# Nanobody recognition of a CHC2 zinc finger

A binder for this site on the CHC2 zinc finger from Nitrosomonadaceae must cover exposed aromatic side chains, which are spread across strands and a loop, while accommodating the polar groups among them. Burying aromatic surface is generally favorable, but stripping water from a polar group is costly unless a partner replaces it.

Target sequence: MNATMRLLQDIKAYLSPRDFYRIELPTMASPRGDDWVNGGLCPFHADRHPGSYYVNLKTGAFCCFSCDANGGDIVSFLQLRDGLSFREALRKLADEWGV

Starting nanobody (VHH, 119 residues): QVQLQESGGGLVQAGGSLRLSCAASGITIRSFMLAWYRQTPGKQRERIAIIAFDGNAKYVDSVKGRFTISRDDAKNTMYLQMNSLIPEDTAVYYCNLRRYDYRGAEEFWGRGTQVTVSS

Predicted structure:
Amino acid sequence: MNATMRLLQDIKAYLSPRDFYRIELPTMASPRGDDWVNGGLCPFHADRHPGSYYVNLKTGAFCCFSCDANGGDIVSFLQLRDGLSFREALRKLADEWGV
Amino acid sequence: QVQLQESGGGLVQAGGSLRLSCAASGITIRSFMLAWYRQTPGKQRERIAIIAFDGNAKYVDSVKGRFTISRDDAKNTMYLQMNSLIPEDTAVYYCNLRRYDYRGAEEFWGRGTQVTVSS
Repeated sequence: MNATMRLLQDIKAYLSPRDFYRIELPTMASPRGDDWVNGGLCPFHADRHPGSYYVNLKTGAFCCFSCDANGGDIVSFLQLRDGLSFREALRKLADEWGV
Repeated sequence: QVQLQESGGGLVQAGGSLRLSCAASGITIRSFMLAWYRQTPGKQRERIAIIAFDGNAKYVDSVKGRFTISRDDAKNTMYLQMNSLIPEDTAVYYCNLRRYDYRGAEEFWGRGTQVTVSS
């Protein structure tokens, strides 16, 4: 049993992408669903107008069709936004969100 | 088995209109970003319109104001309304579905439909 895989499973079990993105995307409007929603201003380019950045509040996936930033979960989001390795992103999630 | 079937292409006079359809089977389009691409011989395929999950759409400048992308998730179909057509719009048009999950990007393409605009 791999400690890194156990931590990943714990993060996915205890930290919802909705809660994560509500905090980490301050320009995201209050969403009315649990699937793909507009994520506000894209954090991956100098975005002046919301409309091209989307997040999935169930899975944590994200994409921007202006700058093509994308990923499949909140771990990928932290890796891309903060320039972190997979293990560093897991550590940050565990530390900051109490997992 | 995922299949995307474009229809609505053909020959049209300059100034005319066409409506392209892309019907999906074997997959539900609701979870995808949807796009139309076009390709002329000898050139790379270009994305001309894209529509997000909430209906927000963007266009390249050459078609903006003339083309409208739309999606009907209930009918599992997307459309491209093409107005004020000019000969430069002559191309093969492809529908494209793209989504992202923990395994990476998942993408599907249609087989294409020819649009020919005569002067």

Residues are numbered sequentially along each chain, without an antibody numbering scheme. All structures here are computed, and every effect on binding is a prediction rather than a measurement.

At the start, binder M33 in CDR1 lies against target C63 and F65. From CDR2, I50, A52 and K58 also meet F65, whose backbone forms a hydrogen bond with framework R47. Binder F53 rests on target W36 and Y54, and binder A52, D54 and N56 also engage Y54. In CDR3, Y100 covers target C63 and N70. A script chooses the mutations, and each design is built on, and compared with, the best design so far.

## CDR1 and CDR2 against the aromatic surface

Consider S31->D + F53->Q + N56->L, which tends to worsen predicted binding. Originally, binder S31 in CDR1 grazes target W36, F53 covers W36 and Y54, and N56 forms hydrogen bonds with Y54 and the G51 backbone. The variant has no reliable pose, so its contacts are unknown. Glutamine removes an aromatic ring and leucine cannot make side-chain hydrogen bonds, either of which could matter. The starting sequence stays.

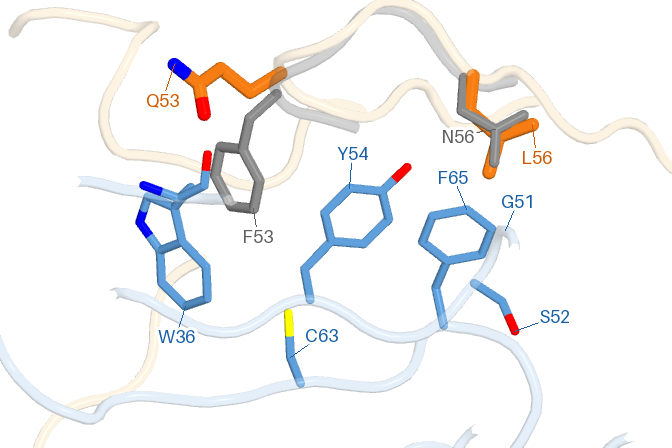
N56->L and F53->Q near target W36, G51 and Y54, with the variant laid onto the earlier pose, old side chains in gray, new ones in orange and target residues in blue. Here and below, any dashes link polar atoms that lie close in one sampled model; the text counts only contacts that most of the models share.

Following M33->Y, the modeled complex shows impaired binding. The flexible methionine fits against target C63 and F65, whereas the tyrosine variant cannot be placed with confidence. A rigid ring may be too bulky for this part of CDR1, and methionine is retained.

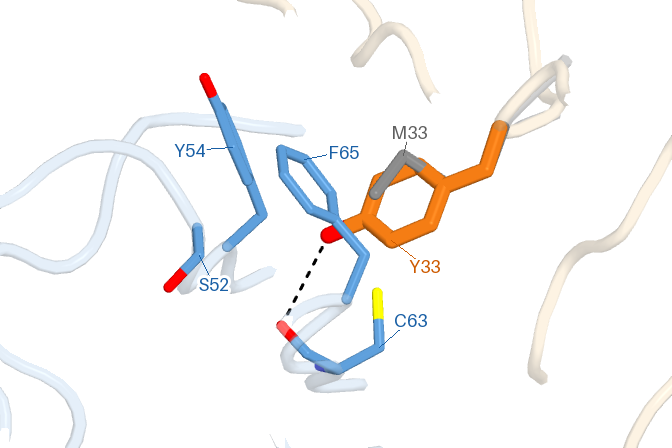
M33->Y beside target Y54, C63 and F65.

Predicted affinity after F53->W stands above that of the starting design. Tryptophan keeps the contacts with target W36 and Y54 and also reaches C63, suggesting that its larger ring covers this surface more fully. A salt bridge also appears elsewhere, between binder R98 and target D68, and may contribute. W53 is carried forward.

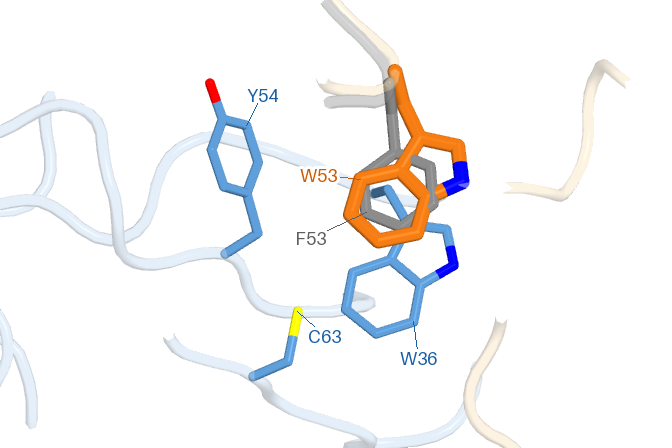
F53->W with target W36, Y54 and C63.

I50->V + A52->L + D101->H makes predicted binding much weaker. Before the change, binder I50 lies against target F65, A52 against Y54, and D101 in CDR3 just brushes G72. No dependable pose emerges afterward. Valine may withdraw packing from F65 and leucine may crowd Y54, but the effects cannot be separated, and none of the mutations is kept.

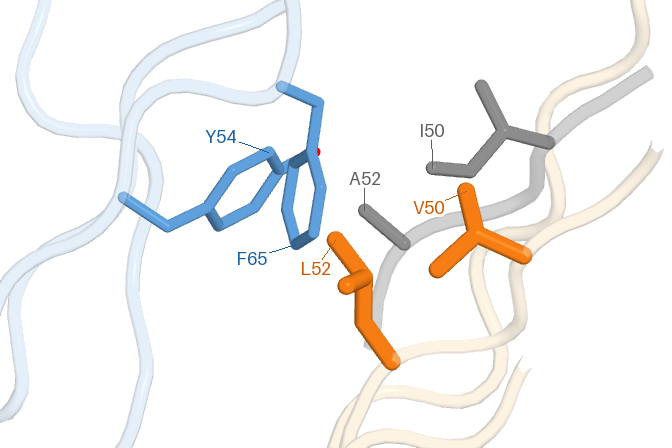
A52->L and I50->V near target Y54 and F65.

## The surroundings of target F65

Per the model, M33->I + K58->Y + Y100->L probably impairs recognition of the target severely. In the best design so far, binder M33 contacts target F65, K58 contacts G51 and F65, and Y100 spans W36, C63 and N70. The variant's pose is uncertain. Branching at 33, a ring at 58 and the loss of a ring at 100 alter separate parts of the interface at once, so no single cause can be assigned. The design is set aside.

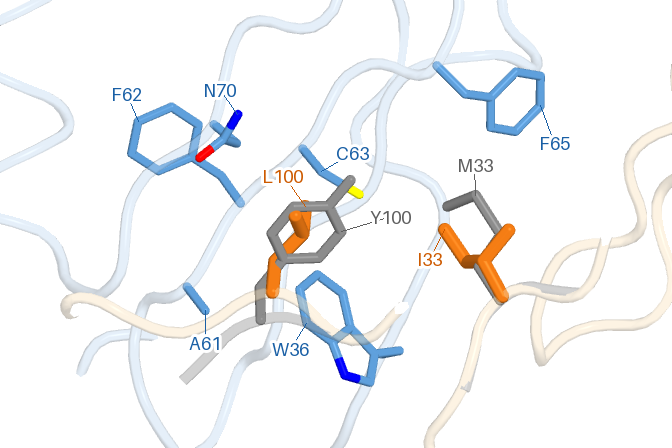
Y100->L and M33->I near target W36, C63, F65 and N70, with the variant laid onto the earlier pose.

Consider K58->D, which tends to improve binding in the model. Lysine at this CDR2 position lies against target G51 and F65, and the shorter aspartate keeps only the F65 contact. No new bond accounts for the gain. Reversing the charge might suit the local electrostatics, although that is conjecture. D58 joins the best design so far.

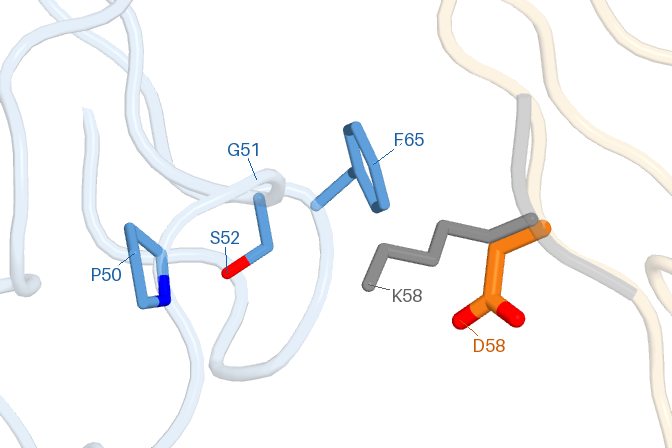
K58->D near target P50, G51, S52 and F65.

Following M33->L, the complex shows improved predicted binding. Methionine touches target C63 and F65 in the preceding model, while leucine touches only F65, and binder D58 loses its own contact with that ring. The contacts therefore do not explain the improvement. Leucine is similarly hydrophobic but less flexible, and may give up less freedom on binding. It is carried forward.

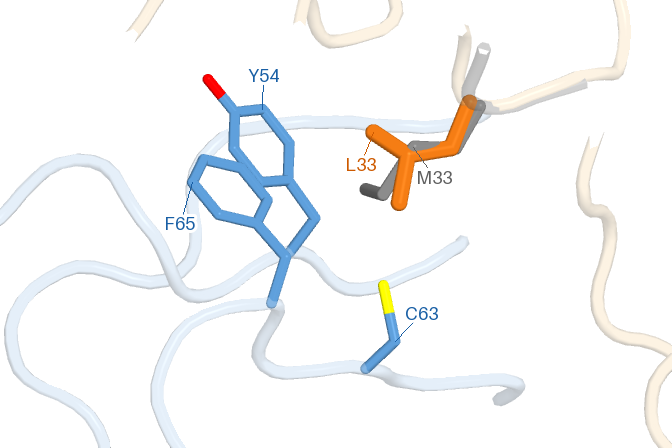
M33->L beside target Y54, C63 and F65.

Computed affinity after A57->T stands about level with that of the best design so far. Neither side chain at this CDR2 position makes a persistent contact with the target, which is consistent with its tolerance of a small polar group. Alanine stays.

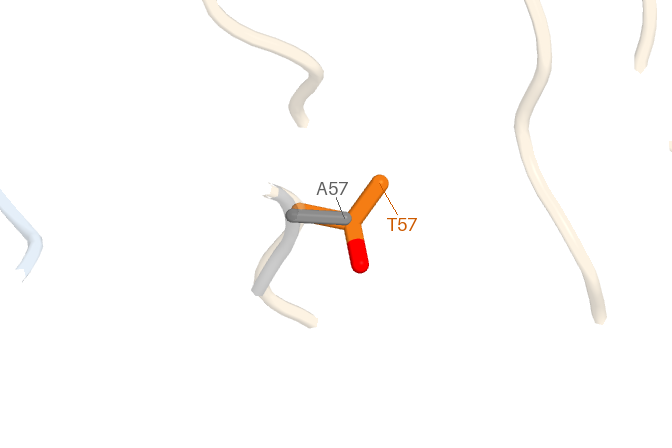
A57->T, with no target residue close enough to be drawn.

## The strand surface and CDR3

W53->P makes modeled binding weaker. Tryptophan spans target W36, Y54 and C63, but proline reaches only W36, and the pose shifts. Binder L33 gains contacts with target W36 and Y54, and binder A35 meets F65. Meanwhile, binder D54 loses its hydrogen bond and packing with Y54, and N56 loses its bond to the G51 backbone. The new packing apparently fails to compensate, and proline may also constrain the CDR2 backbone. W53 remains.

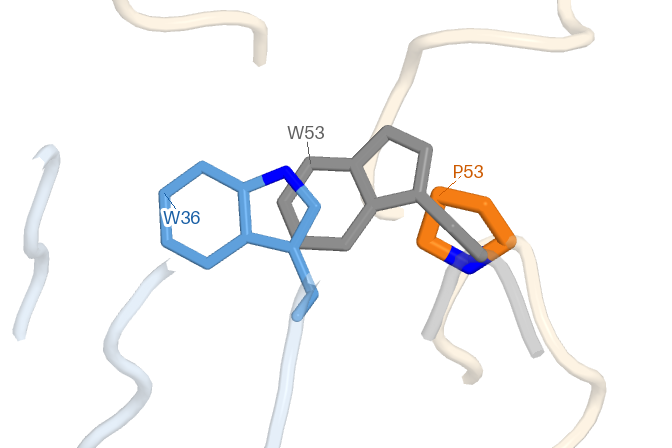
W53->P beside target W36, with the old binder laid onto the new pose.

Per the model, S31->D + R98->S + A105->R probably enhances recognition of the target. Binder position 31 only grazes target W36 with either side chain. In CDR3, R98 no longer holds a steady contact in the best design so far, and serine makes none either. The clearest difference is at 105, where alanine has no lasting contact and arginine forms a salt bridge with target D68. That pairing is a plausible contributor, but the gain belongs to the three mutations together, and all are carried forward.

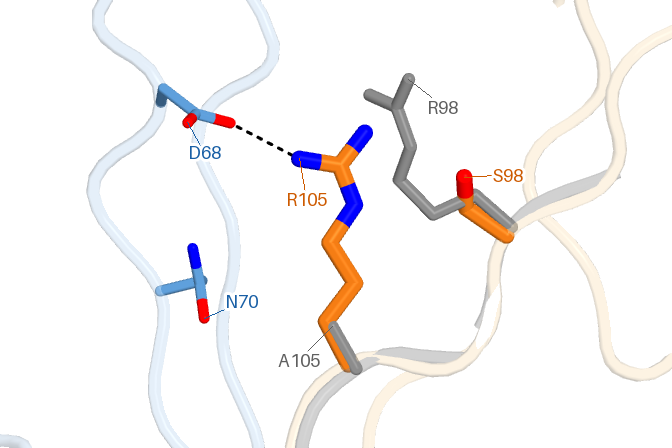
A105->R and R98->S near target D68 and N70.

Consider Y100->T, which tends to worsen predicted binding greatly. Tyrosine extends from CDR3 across target W36, C63 and N70. Threonine keeps N70 and picks up G71, but loses W36 and C63. Both side chains have a hydroxyl, so this single mutation suggests that the ring's reach and surface are what matter. Y100 is retained.

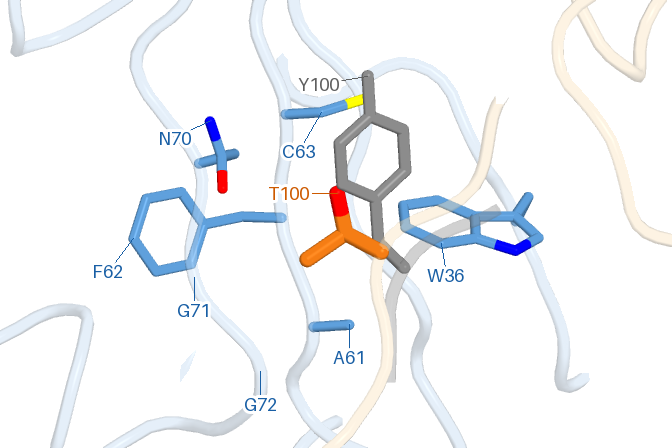
Y100->T with target W36, C63, N70 and G71.

Following R105->K, the modeled complex shows essentially unchanged binding. The salt bridge between arginine and target D68 disappears, and lysine only brushes N70. This particular bridge thus seems dispensable. A nearby positive charge may be enough, or position 105 may contribute less than its contact implies. Arginine stays.

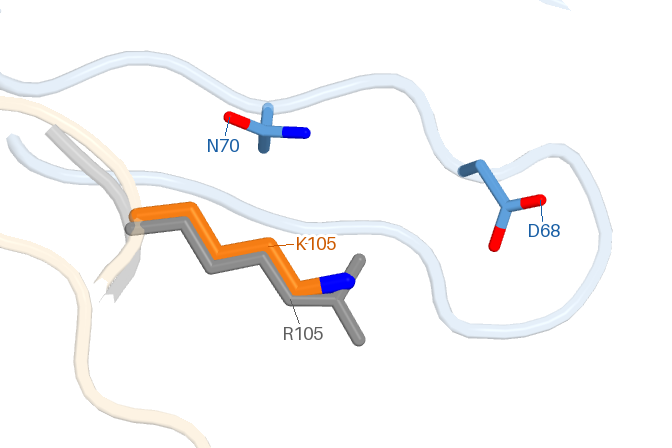
R105->K near target D68 and N70.

Predicted affinity after W53->F + D101->T + R105->Y stands far below that of the best design so far. Phenylalanine keeps target W36 and Y54 but gives up C63, and binder Y100 loses its contact with W36. Position 101 still barely reaches target G72, while tyrosine at 105 loses the D68 salt bridge and makes no stable replacement. The result agrees with the earlier preference for tryptophan at 53, although the lost charges may also matter. The design is discarded.

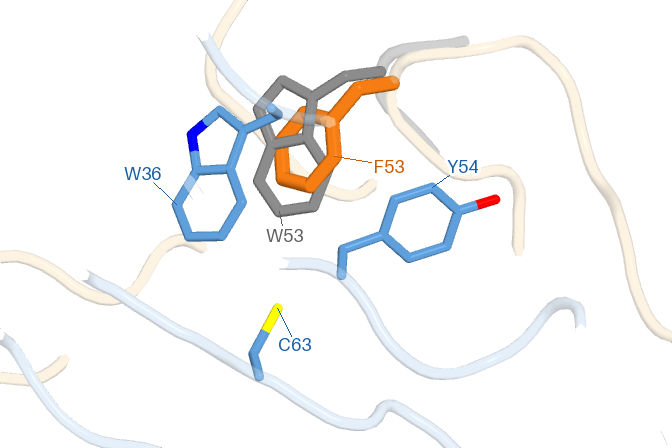
W53->F with target W36, Y54 and C63.

## Packing and polar contacts across the three loops

L33->N + Y100->F + R105->Y makes computed binding much weaker. Beforehand, binder L33 contacts target F65, Y100 covers W36, C63 and N70, and R105 pairs with D68. The variant yields no trustworthy pose. It puts a polar amide at a hydrophobic contact and removes both a hydroxyl and a charge, so it cannot show whether phenylalanine alone would serve at 100. None of these mutations is kept.

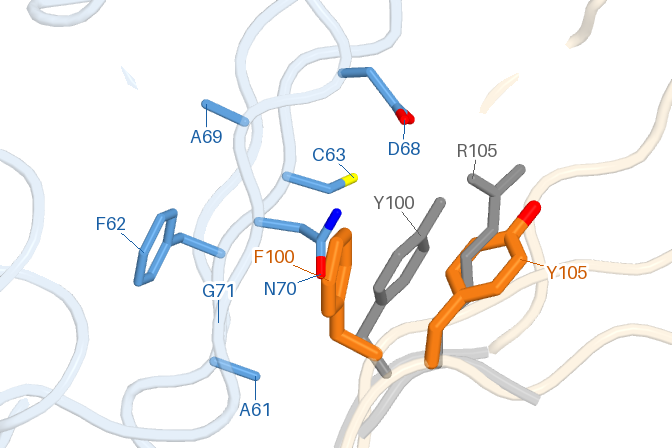
Y100->F and R105->Y near target C63, D68 and N70, with the variant laid onto the earlier pose.

Per the model, L33->M probably impairs recognition of the target. Both side chains lie against target F65, and methionine even restores the contact between binder D58 and F65. The contacts again leave the result unexplained, but the preference for leucine now holds in two sequence backgrounds. L33 stays.

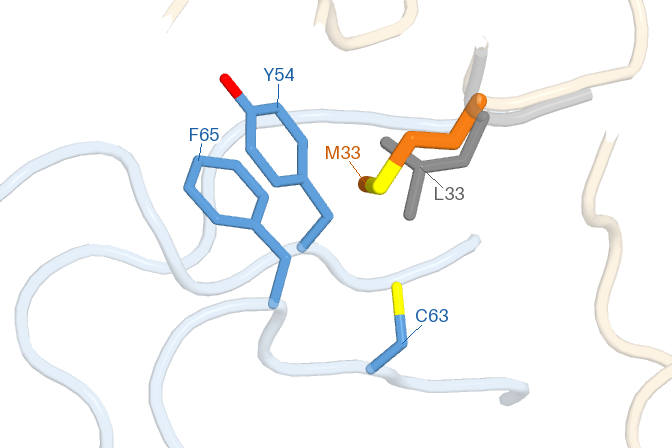
L33->M beside target Y54, C63 and F65.

Consider A52->F + W53->L + N56->Q, which tends to worsen predicted binding sharply. All three original CDR2 residues engage target Y54. W53 also covers W36 and C63, and N56 also bonds to the G51 backbone. The variant cannot be positioned reliably. Crowding at 52, reduced coverage at 53 and a displaced amide at 56 are all possible causes, and the best design so far is unchanged.

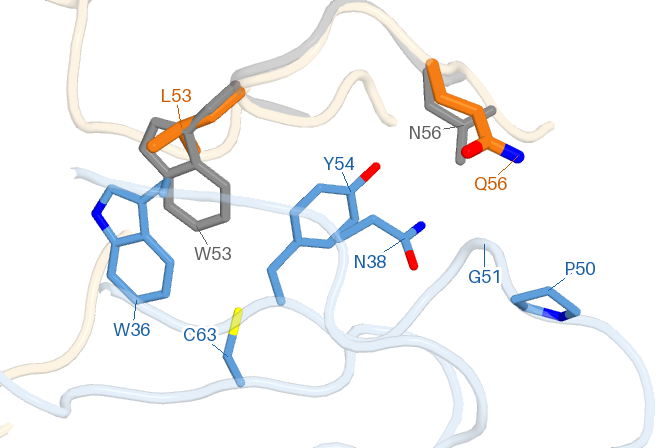
W53->L and N56->Q near target W36, G51, Y54 and C63, with the variant laid onto the earlier pose.

## The assembled interface

The best design overall carries S31->D + M33->L + F53->W + K58->D + R98->S + A105->R. It is predicted to bind far better than the starting nanobody, and its interface is modeled with confidence.

Final sequence: QVQLQESGGGLVQAGGSLRLSCAASGITIRDFLLAWYRQTPGKQRERIAIIAWDGNADYVDSVKGRFTISRDDAKNTMYLQMNSLIPEDTAVYYCNLSRYDYRGREEFWGRGTQVTVSS

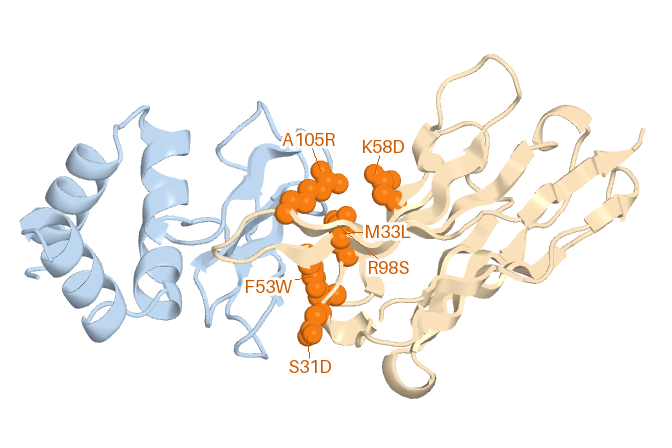
The whole final complex, with the target in pale blue, the binder in pale orange and side chains that differ from the start as orange spheres.

The predictions favor large aromatic side chains over target W36 and C63. Tryptophan at binder position 53 also covers Y54, and tyrosine at 100 also covers N70. Around target F65, they favor aliphatic packing from binder L33 and I50, with R47 bonded to the backbone. Leucine is preferred to methionine at 33, and aspartate to lysine at 58, for reasons the contacts do not reveal.

Beside target Y54, the favored design keeps a small A52 and hydrogen bonds from D54 and N56, with N56 also holding the G51 backbone, though none of these is tested alone. Near target D68, arginine and lysine at binder position 105 perform about equally in the model.

The predictions argue against tyrosine at 33, proline at 53 and threonine at 100. They also disfavor, on the weaker evidence of combined mutations, bulky residues at 52, replacement of N56 and tyrosine at 105.